# Mutating a minibinder against the UPF0125 protein FZO89_16185

The target was the UPF0125 protein FZO89_16185 from Gammaproteobacteria.

Target sequence: MRVQVIRAWRERFEAQELDLPEGANVADALAATRIAQAGLAGYAIHGERTTRDAPLHHGDRLELLEPLLADPKDNRRRRARAQADKPAR

Starting binder sequence: NELENFSEEQLEILFDIRKAEIIQEFEEEAEEYGDSEAVAKAARKAIKELKKEAKKMSGLSGKKKLEKLFATYMKLKNELDEVIDEVEEAEQ

The predicted pose of the binder on its target:
């Protein structure tokens, strides 16, 4: 079966098409992809959050989710800093 | 801004990914403060509100949808952070 693994970086998507055995799950796709996985927060299939054990089907888009949450103690400061550092349009 | 480099189709995919990332963040905060019903309730409310607001964005262009999604995220995150701050303050 054919699935796509995608990760949305700041300025671009990184995507890889995989051929997996029938009955493969999210973990199998993660083992097969060359897309970097360090620092991921989680996984989704077509925008719906999922787990490593979830089954995959032909035509699925597995989305590698980035962490958006800062340390709770620094949350307000980090959020304020992030807004100040965003490029002006 | 990174949005300038994406097609309309890519912006629709990005919207779904960013929405899922926001939900993941709110769920992780609820888990981190798992002993607090106040934080868990606030996180579930934020997720429910996010999903409700996201459905209202369906008529917008990809850039407009993402901008409104980020604005909604910032509002909901501020509200959740206020609850977390209150819980942390009470625990001191």
């Amino acid at each position: 079966m054919r699935v796509q693994v995608i990760r949305a970086w700041r300025e671009r998507f990184e995507a890889q098409e995989l051929d997996l055995p029938e009955g493969a799950n999210v973990a199998d796709a993660l083992a097969a992809t060359r897309i970097a996985q360090a620092g991921l927060a989680g996984y989704a299939i077509h925008g719906e959050r999922t787990t490593r054990d979830a089954p995959l089907h032909h035509g699925d888009r597995l989305e590698l989710l980035e962490p958006l949450l800062a340390d709770p103690k620094d949350n307000r400061r980090r959020r304020a800093r992030a807004q100040a550092d965003k490029p002006a349009r | 801004n990174e949005l300038e480099n994406f097609s309309e189709e890519q912006l629709e995919i990005l919207f779904d990914i960013r929405k899922a990332e926001i939900i993941q963040e709110f769920e992780e905060e609820a888990e981190e403060y798992g002993d607090s019903e106040a934080v868990a309730k606030a996180a579930r409310k934020a997720i429910k509100e996010l999903k409700k607001e996201a459905k209202k964005m369906s008529g917008l262009s990809g850039k407009k949808k993402l901008e409104k999604l980020f604005a909604t995220y910032m509002k909901l995150k501020n509200e959740l952070d206020e609850v977390i701050d209150e819980v942390e303050e009470a625990e001191q």

All structures and binding effects described here were computed by a prediction model, not measured in a laboratory.

## Trial 1: Position 80

The binder received isoleucine in place of Leu80, a third-helix residue with no lasting hold on the target. Predicted binding was unchanged, and the starting design remained the current lead. Isoleucine also stayed clear of the target, so this exchange of similar hydrophobic side chains probably mattered little to the interface.

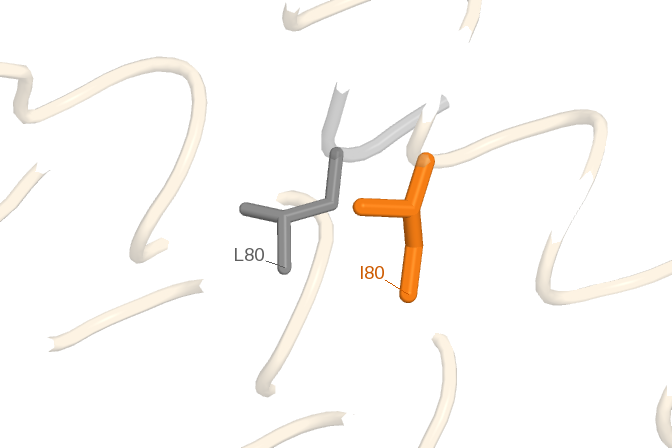
Isoleucine in place of Leu80, with the old side chain gray and the new one orange; target residues, blue in these close-ups, are too distant to appear here. Only one of the repeated predictions is pictured each time, with dashes for its possible hydrogen bonds; only those that persist from model to model count as bonds in the text.

## Trial 2: Position 24

Next came leucine in place of Gln24, in the binder's first helix. The glutamine lay against the target's Ala41 and Arg49, hydrogen bonding to the backbone of Ala41 and to Arg49.

The mutation was predicted to be neutral and was not kept. Leucine lost the hydrogen bonds but retained the packing and reached the target's Leu65. In this setting, the added hydrophobic contact may have roughly repaid the loss.

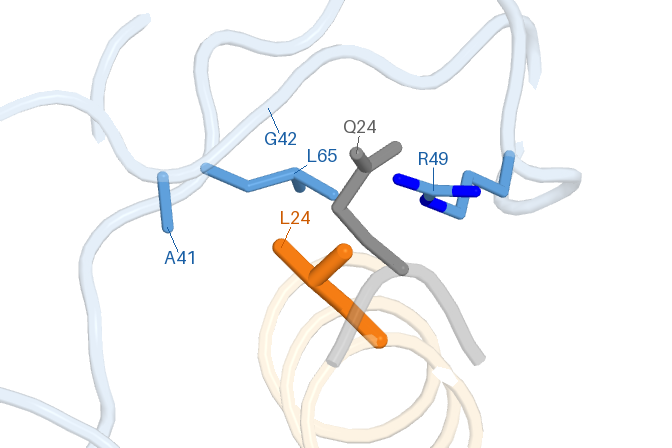
Leucine in place of Gln24, with target residues Ala41, Gly42, Arg49 and Leu65.

## Trial 3: Positions 2, 17, 28 and 85

This binder carried leucine in place of Glu2, tryptophan in place of Ile17, isoleucine in place of Glu28 and methionine in place of Asp85. On the target, Glu2 rested against Arg10 and Glu11, Ile17 against Ala8 and Glu63, and Glu28 only grazed Ala41. Asp85 had no regular partner.

The set was predicted to weaken binding severely and was discarded. No reliable bound arrangement emerged. Tryptophan may have been too bulky against the target's strands, but its effect could not be separated from the rest.

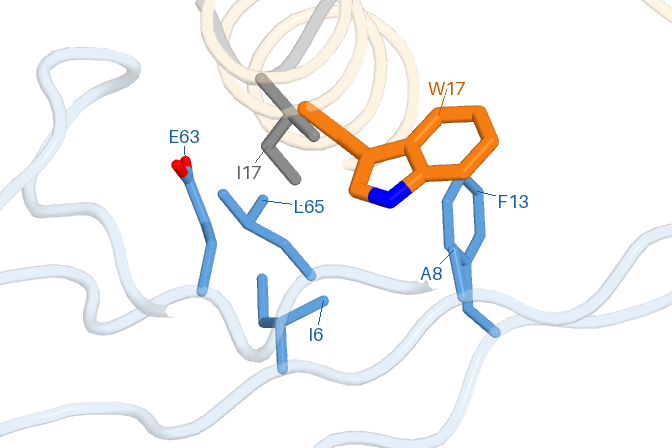
Tryptophan in place of Ile17, with target residues Ile6, Ala8, Phe13, Glu63 and Leu65.

## Trial 4: Position 21

The first helix took leucine in place of Glu21, which packed against the target's Leu65, Glu66 and Leu68 and hydrogen bonded to the backbone of Glu66.

Predicted binding was reduced, so the current lead stood. The binder could no longer be placed with confidence. Leucine's side chain cannot hydrogen bond, which suggests that the glutamate supplied a useful polar anchor despite its hydrophobic neighbors.

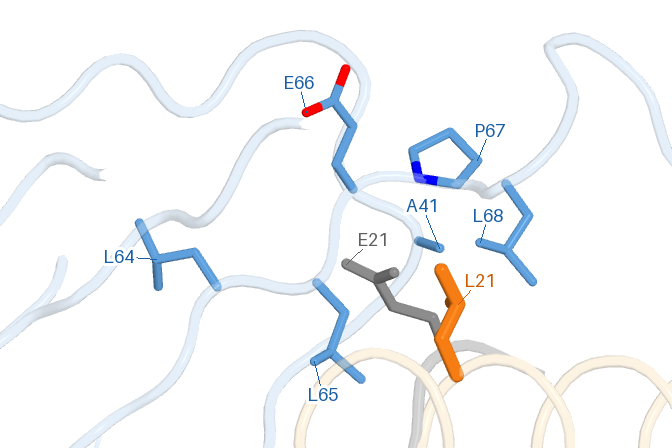
Leucine in place of Glu21, with target residues including Leu65, Glu66 and Leu68.

## Trial 5: Position 25

One helical turn along, the binder had aspartate in place of Glu25, which touched Leu68 in a target loop. The mutation was predicted to have no real effect on binding and was left behind. Aspartate still reached Leu68, and presumably neither acid offered that leucine much hydrophobic surface.

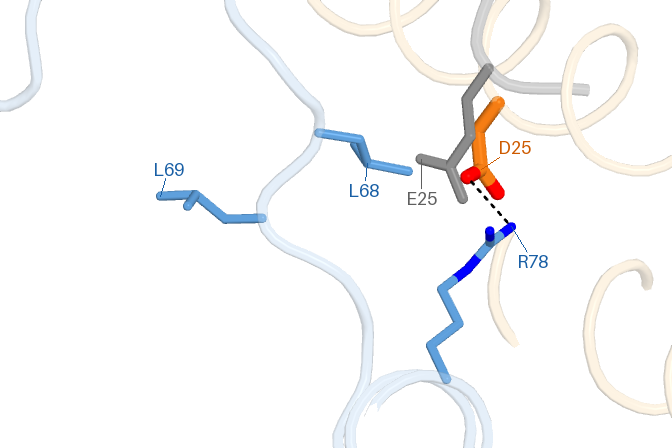
Aspartate in place of Glu25, with target residues Leu68, Leu69 and Arg78.

## Trial 6: Position 27

This trial put glycine in place of Glu27, a first-helix residue that formed a salt bridge with the target's Arg49. Predicted binding was unchanged, as was the current lead. The bridge disappeared with the side chain, implying that it contributed little, as is common for ion pairs exposed to water.

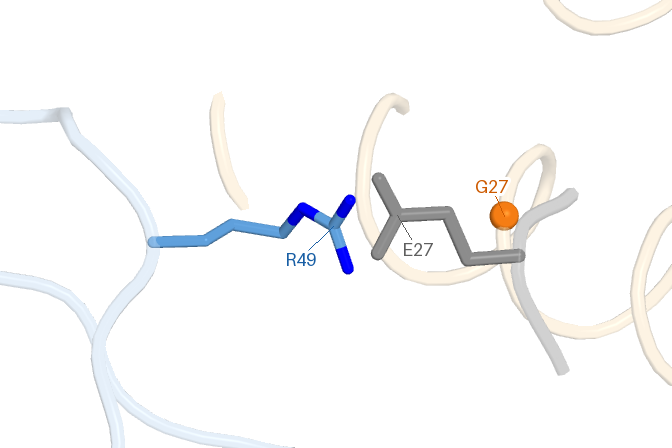
Glycine in place of Glu27, with target residue Arg49.

## Trial 7: Positions 13, 20, 25 and 77

The binder took tryptophan in place of Ile13, glutamine in place of Ala20, isoleucine in place of Glu25 and tyrosine in place of Lys77. Across the interface, Ile13 met Phe13 and Arg61, Ala20 met Leu65, Glu25 met Leu68, and Lys77 just brushed Asn75.

This variant came out behind in the prediction and was dropped. Its position on the target was uncertain. Larger side chains at 13 and 20 could have crowded the interface, though neither was tested alone.

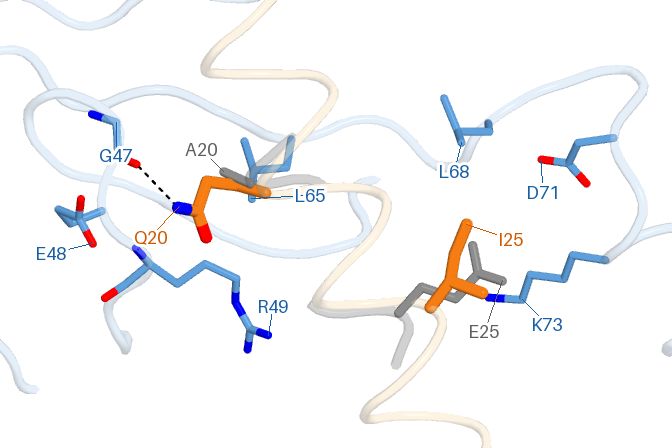
Glutamine in place of Ala20 and isoleucine in place of Glu25, with target residues including Arg49, Leu65 and Leu68.

## Trial 8: Position 25

Here the binder had phenylalanine in place of Glu25, the neighbor of the target's Leu68. The mutation was predicted to strengthen binding, and this design became the current lead.

The ring packed against Leu68, while the binder's Lys77 gained a salt bridge with the target's Asp71. A broad nonpolar face probably suited the leucine better than glutamate or aspartate had.

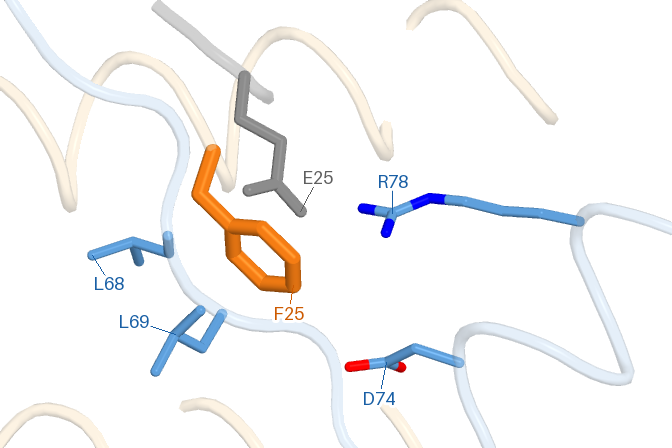
Phenylalanine in place of Glu25, with target residues Leu68, Leu69, Asp74 and Arg78.

## Trial 9: Positions 10, 20, 33 and 85

The binder mutations were glutamate in place of Gln10, glutamate in place of Ala20, phenylalanine in place of Tyr33 and tryptophan in place of Asp85. Gln10, Ala20 and Tyr33 packed against the target's Phe13, Leu65 and Arg81, respectively, and Asp85 paired with its Lys73.

Predicted binding was sharply reduced, and the set was rejected. The model found no convincing way to dock it. Placing charges against hydrophobic Phe13 and Leu65 may have been costly, but the salt bridge with Lys73 was removed too.

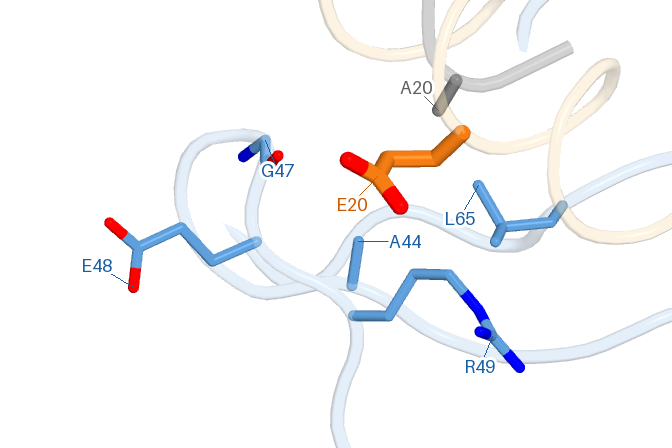
Glutamate in place of Ala20, with target residues including Glu48, Arg49 and Leu65.

## Trial 10: Position 24

With Phe25 now present, the binder again received leucine in place of Gln24, which still packed against and hydrogen bonded to the target's Ala41 and Arg49. This time the mutation was predicted to boost binding, and it joined the current lead.

Leucine touched the target's Ala41, Arg49 and Leu65, just as in trial 2, so its own contacts did not explain the difference. It may have formed a more continuous hydrophobic patch alongside Phe25. An unfavorable approach between the binder's Asp81 and the target's Asp74 also vanished.

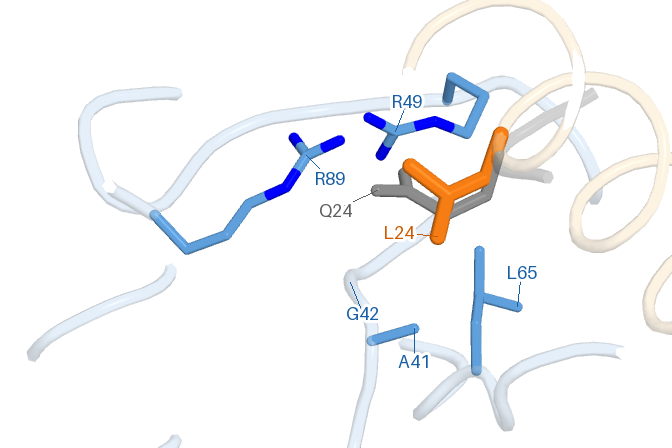
Leucine in place of Gln24, with target residues including Ala41, Arg49 and Leu65.

## Trial 11: Positions 6 and 29

This trial combined tyrosine in place of Phe6 with arginine in place of Glu29. Phe6, in the binder's opening loop, lay against the target's Glu11, Arg12 and Phe13. Glu29, in the first helix, formed a salt bridge with the target's Arg77 but sat near its Asp74.

The pair was predicted to be deleterious and was not retained. Tyrosine gained hydrogen bonds to the target backbone at Trp9 and Arg12 but lost Phe13. Arginine paired with the target's Asp74 yet faced the like charges of Arg77 and Arg78. Either the lost aromatic packing or the repulsion could have been responsible.

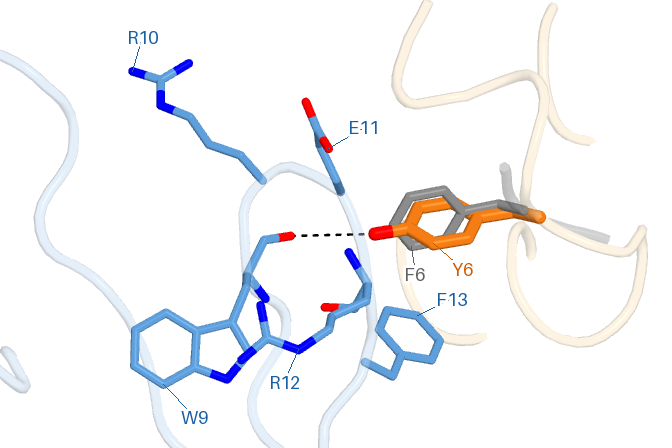
Tyrosine in place of Phe6, with target residues Trp9, Arg10, Glu11, Arg12 and Phe13.

## Trial 12: Positions 6 and 24

The binder was given serine in place of Phe6 and phenylalanine in place of Leu24. Phe6 covered the target's Glu11 through Phe13, and Leu24 touched its Ala41, Arg49 and Leu65.

The variant came out far behind in the prediction, leaving the current lead intact. Serine made no lasting contact, Phe24 kept Ala41 and Arg49 but missed Leu65, and the binder shifted on the target. Losing the ring at 6 was a plausible cause, although extra bulk at 24 may have contributed.

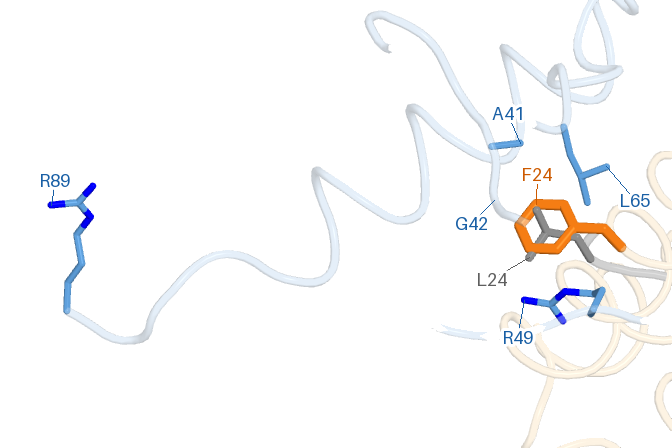
Phenylalanine in place of Leu24, with target residues including Ala41, Arg49 and Leu65.

## Trial 13: Positions 2, 14, 23 and 40

This binder had proline in place of Glu2, isoleucine in place of Leu14, valine in place of Ile23 and valine in place of Ala40. Glu2 touched the target's Arg10 and Glu11, Leu14 its Phe13, and Ile23 its Arg49. Ala40, in the second helix, lay away from the interface.

Predicted binding was improved, and all four mutations entered the current lead. The new residues kept the same partners, with Val40 still out of contact. Elsewhere, the binder's Ile13 reached the target's Ile6, and its Arg18 gained hydrogen bonds to the backbone of the target's Ala8 and Trp9. The first helix may have settled more snugly, but no single mutation could be credited.

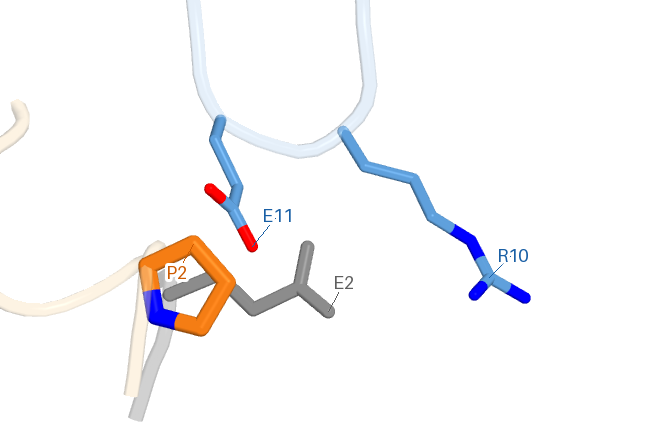
Proline in place of Glu2, with target residues Arg10 and Glu11.

## Trial 14: Position 24

The binder next had glutamine in place of Leu24, which by now packed against the target's Ala41 and Arg49. This reversion was predicted to diminish binding, so leucine stayed.

Glutamine recovered its original hydrogen bonds, while the binder's Lys51 lost a salt bridge with the target's Glu48. As in trial 10, nonpolar packing appeared to be worth more than those hydrogen bonds once Phe25 was next door.

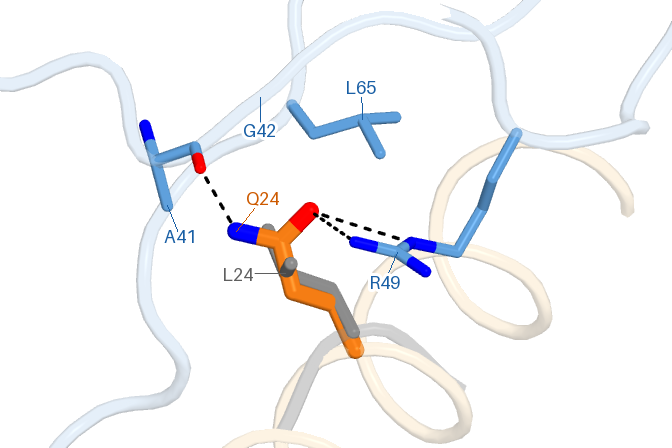
Glutamine in place of Leu24, with target residues Ala41, Gly42, Arg49 and Leu65.

## Trial 15: Positions 74 and 82

The binder's third helix received glutamate in place of Met74 and proline in place of Glu82. Neither original residue touched the target consistently. The pair was predicted to be beneficial, and the design became the current lead.

The new residues made no regular contact either. However, the binder's Glu29 gained a salt bridge with the target's Arg79, and its Glu32 gained packing and a backbone hydrogen bond with Arg78. The binder's Tyr33 let go of the target's Arg81, and its Lys77 of Asp71 and Asp74. Proline can bend a helix, so an indirect change in how the target's arginine-rich tail was seated is possible, but the cause remained unresolved.

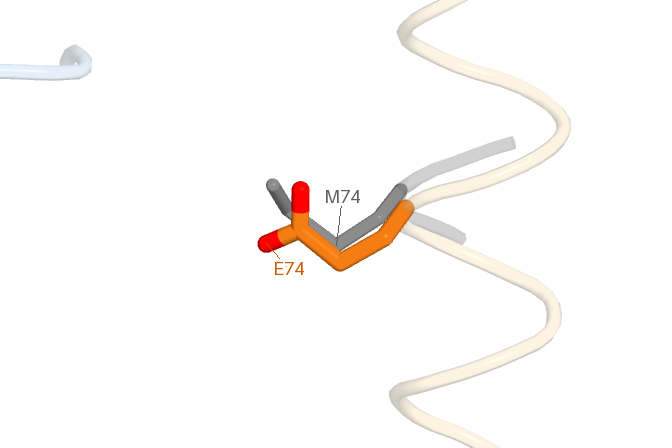
Glutamate in place of Met74, with no target residue near enough to be drawn.

## Trial 16: Position 25

This trial put glycine in place of Phe25, whose ring now touched both Leu68 and Arg79 of the target. The mutation was predicted to weaken binding, and phenylalanine was retained.

Glycine held neither partner. The binder's Glu29 and Glu31 also lost salt bridges with the target's Arg79 and Arg89, and Glu32 lost its backbone hydrogen bond with Arg78. The ring probably both covered Leu68 and helped position the tail, though glycine may also have loosened the helix.

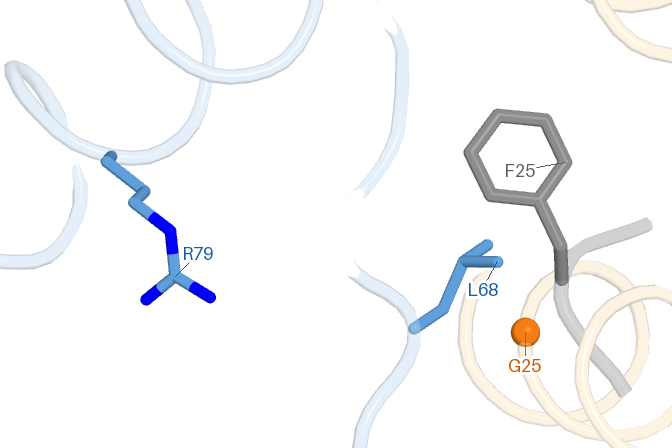
Glycine in place of Phe25, with target residues Leu68 and Arg79.

## Trial 17: Positions 17, 23, 24 and 91

The binder took leucine in place of Ile17, phenylalanine in place of Val23, isoleucine in place of Leu24 and lysine in place of Glu91. On the target, Ile17 contacted Glu63, Val23 contacted Arg49, Leu24 contacted Ala41 and Arg49, and Glu91 formed a salt bridge with Arg78.

The set was predicted to diminish binding greatly and was not adopted. Leu17 added contact with the target's Ala8, and Ile24 traded Ala41 for Leu65, while Phe23 and Lys91 lost their partners. The binder shifted, and the tail interactions lost in trial 16 disappeared again. Altered side-chain shapes and the charge reversal were both plausible causes.

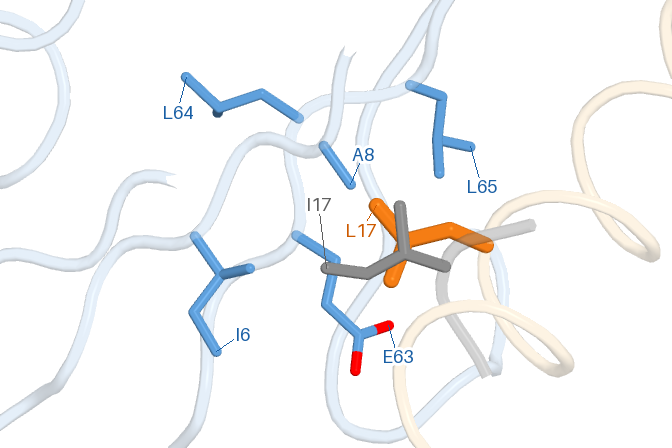
Leucine in place of Ile17, with target residues Ile6, Ala8, Glu63, Leu64 and Leu65.

## The best design

The design from trial 15 was the best overall and came out far ahead of the start in the prediction. Its mutations left Pro2, Ile14, Val23, Leu24, Phe25, Val40, Glu74 and Pro82 in the binder.

Final binder sequence: NPLENFSEEQLEIIFDIRKAEIVLFFEEEAEEYGDSEAVVKAARKAIKELKKEAKKMSGLSGKKKLEKLFATYEKLKNELDPVIDEVEEAEQ

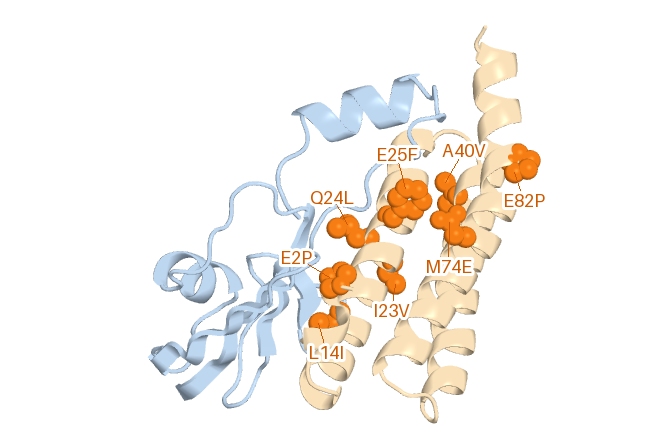
The final complex, with the target pale blue, the binder pale orange and side chains that differ from the start as orange spheres.

## What the target wanted

The predictions favored an interface carried mainly by the binder's first helix and opening loop. The clearest preferences were phenylalanine at 25 against the target's Leu68 and Arg79, leucine beside it at 24 against Ala41 and Arg49, and glutamate at 21 bonded to the backbone of Glu66.

In the best model, the binder's Phe6, Gln10, Ile13 and Ile14 gathered around the target's Phe13. Ile17 and the small Ala20 fitted against the target's Glu63 and Leu65, and Arg18 bonded to its backbone at Ala8 and Trp9. Acidic side chains suited the target's basic tail: binder residues 29, 31, 35, 81, 85 and 91 formed salt bridges with its Arg76, Arg78, Arg79 or Arg89. Not every such bridge need matter, as removing the one between Glu27 and the target's Arg49 showed.

The predictions argued against leucine at 21, glycine at 25 and glutamine at 24 beside Phe25. More tentatively, because these mutations came only in groups, they disfavored replacing Phe6, adding bulk at 13, 17, 20, 23 or 24, and turning positive charges toward the target's arginine-rich tail.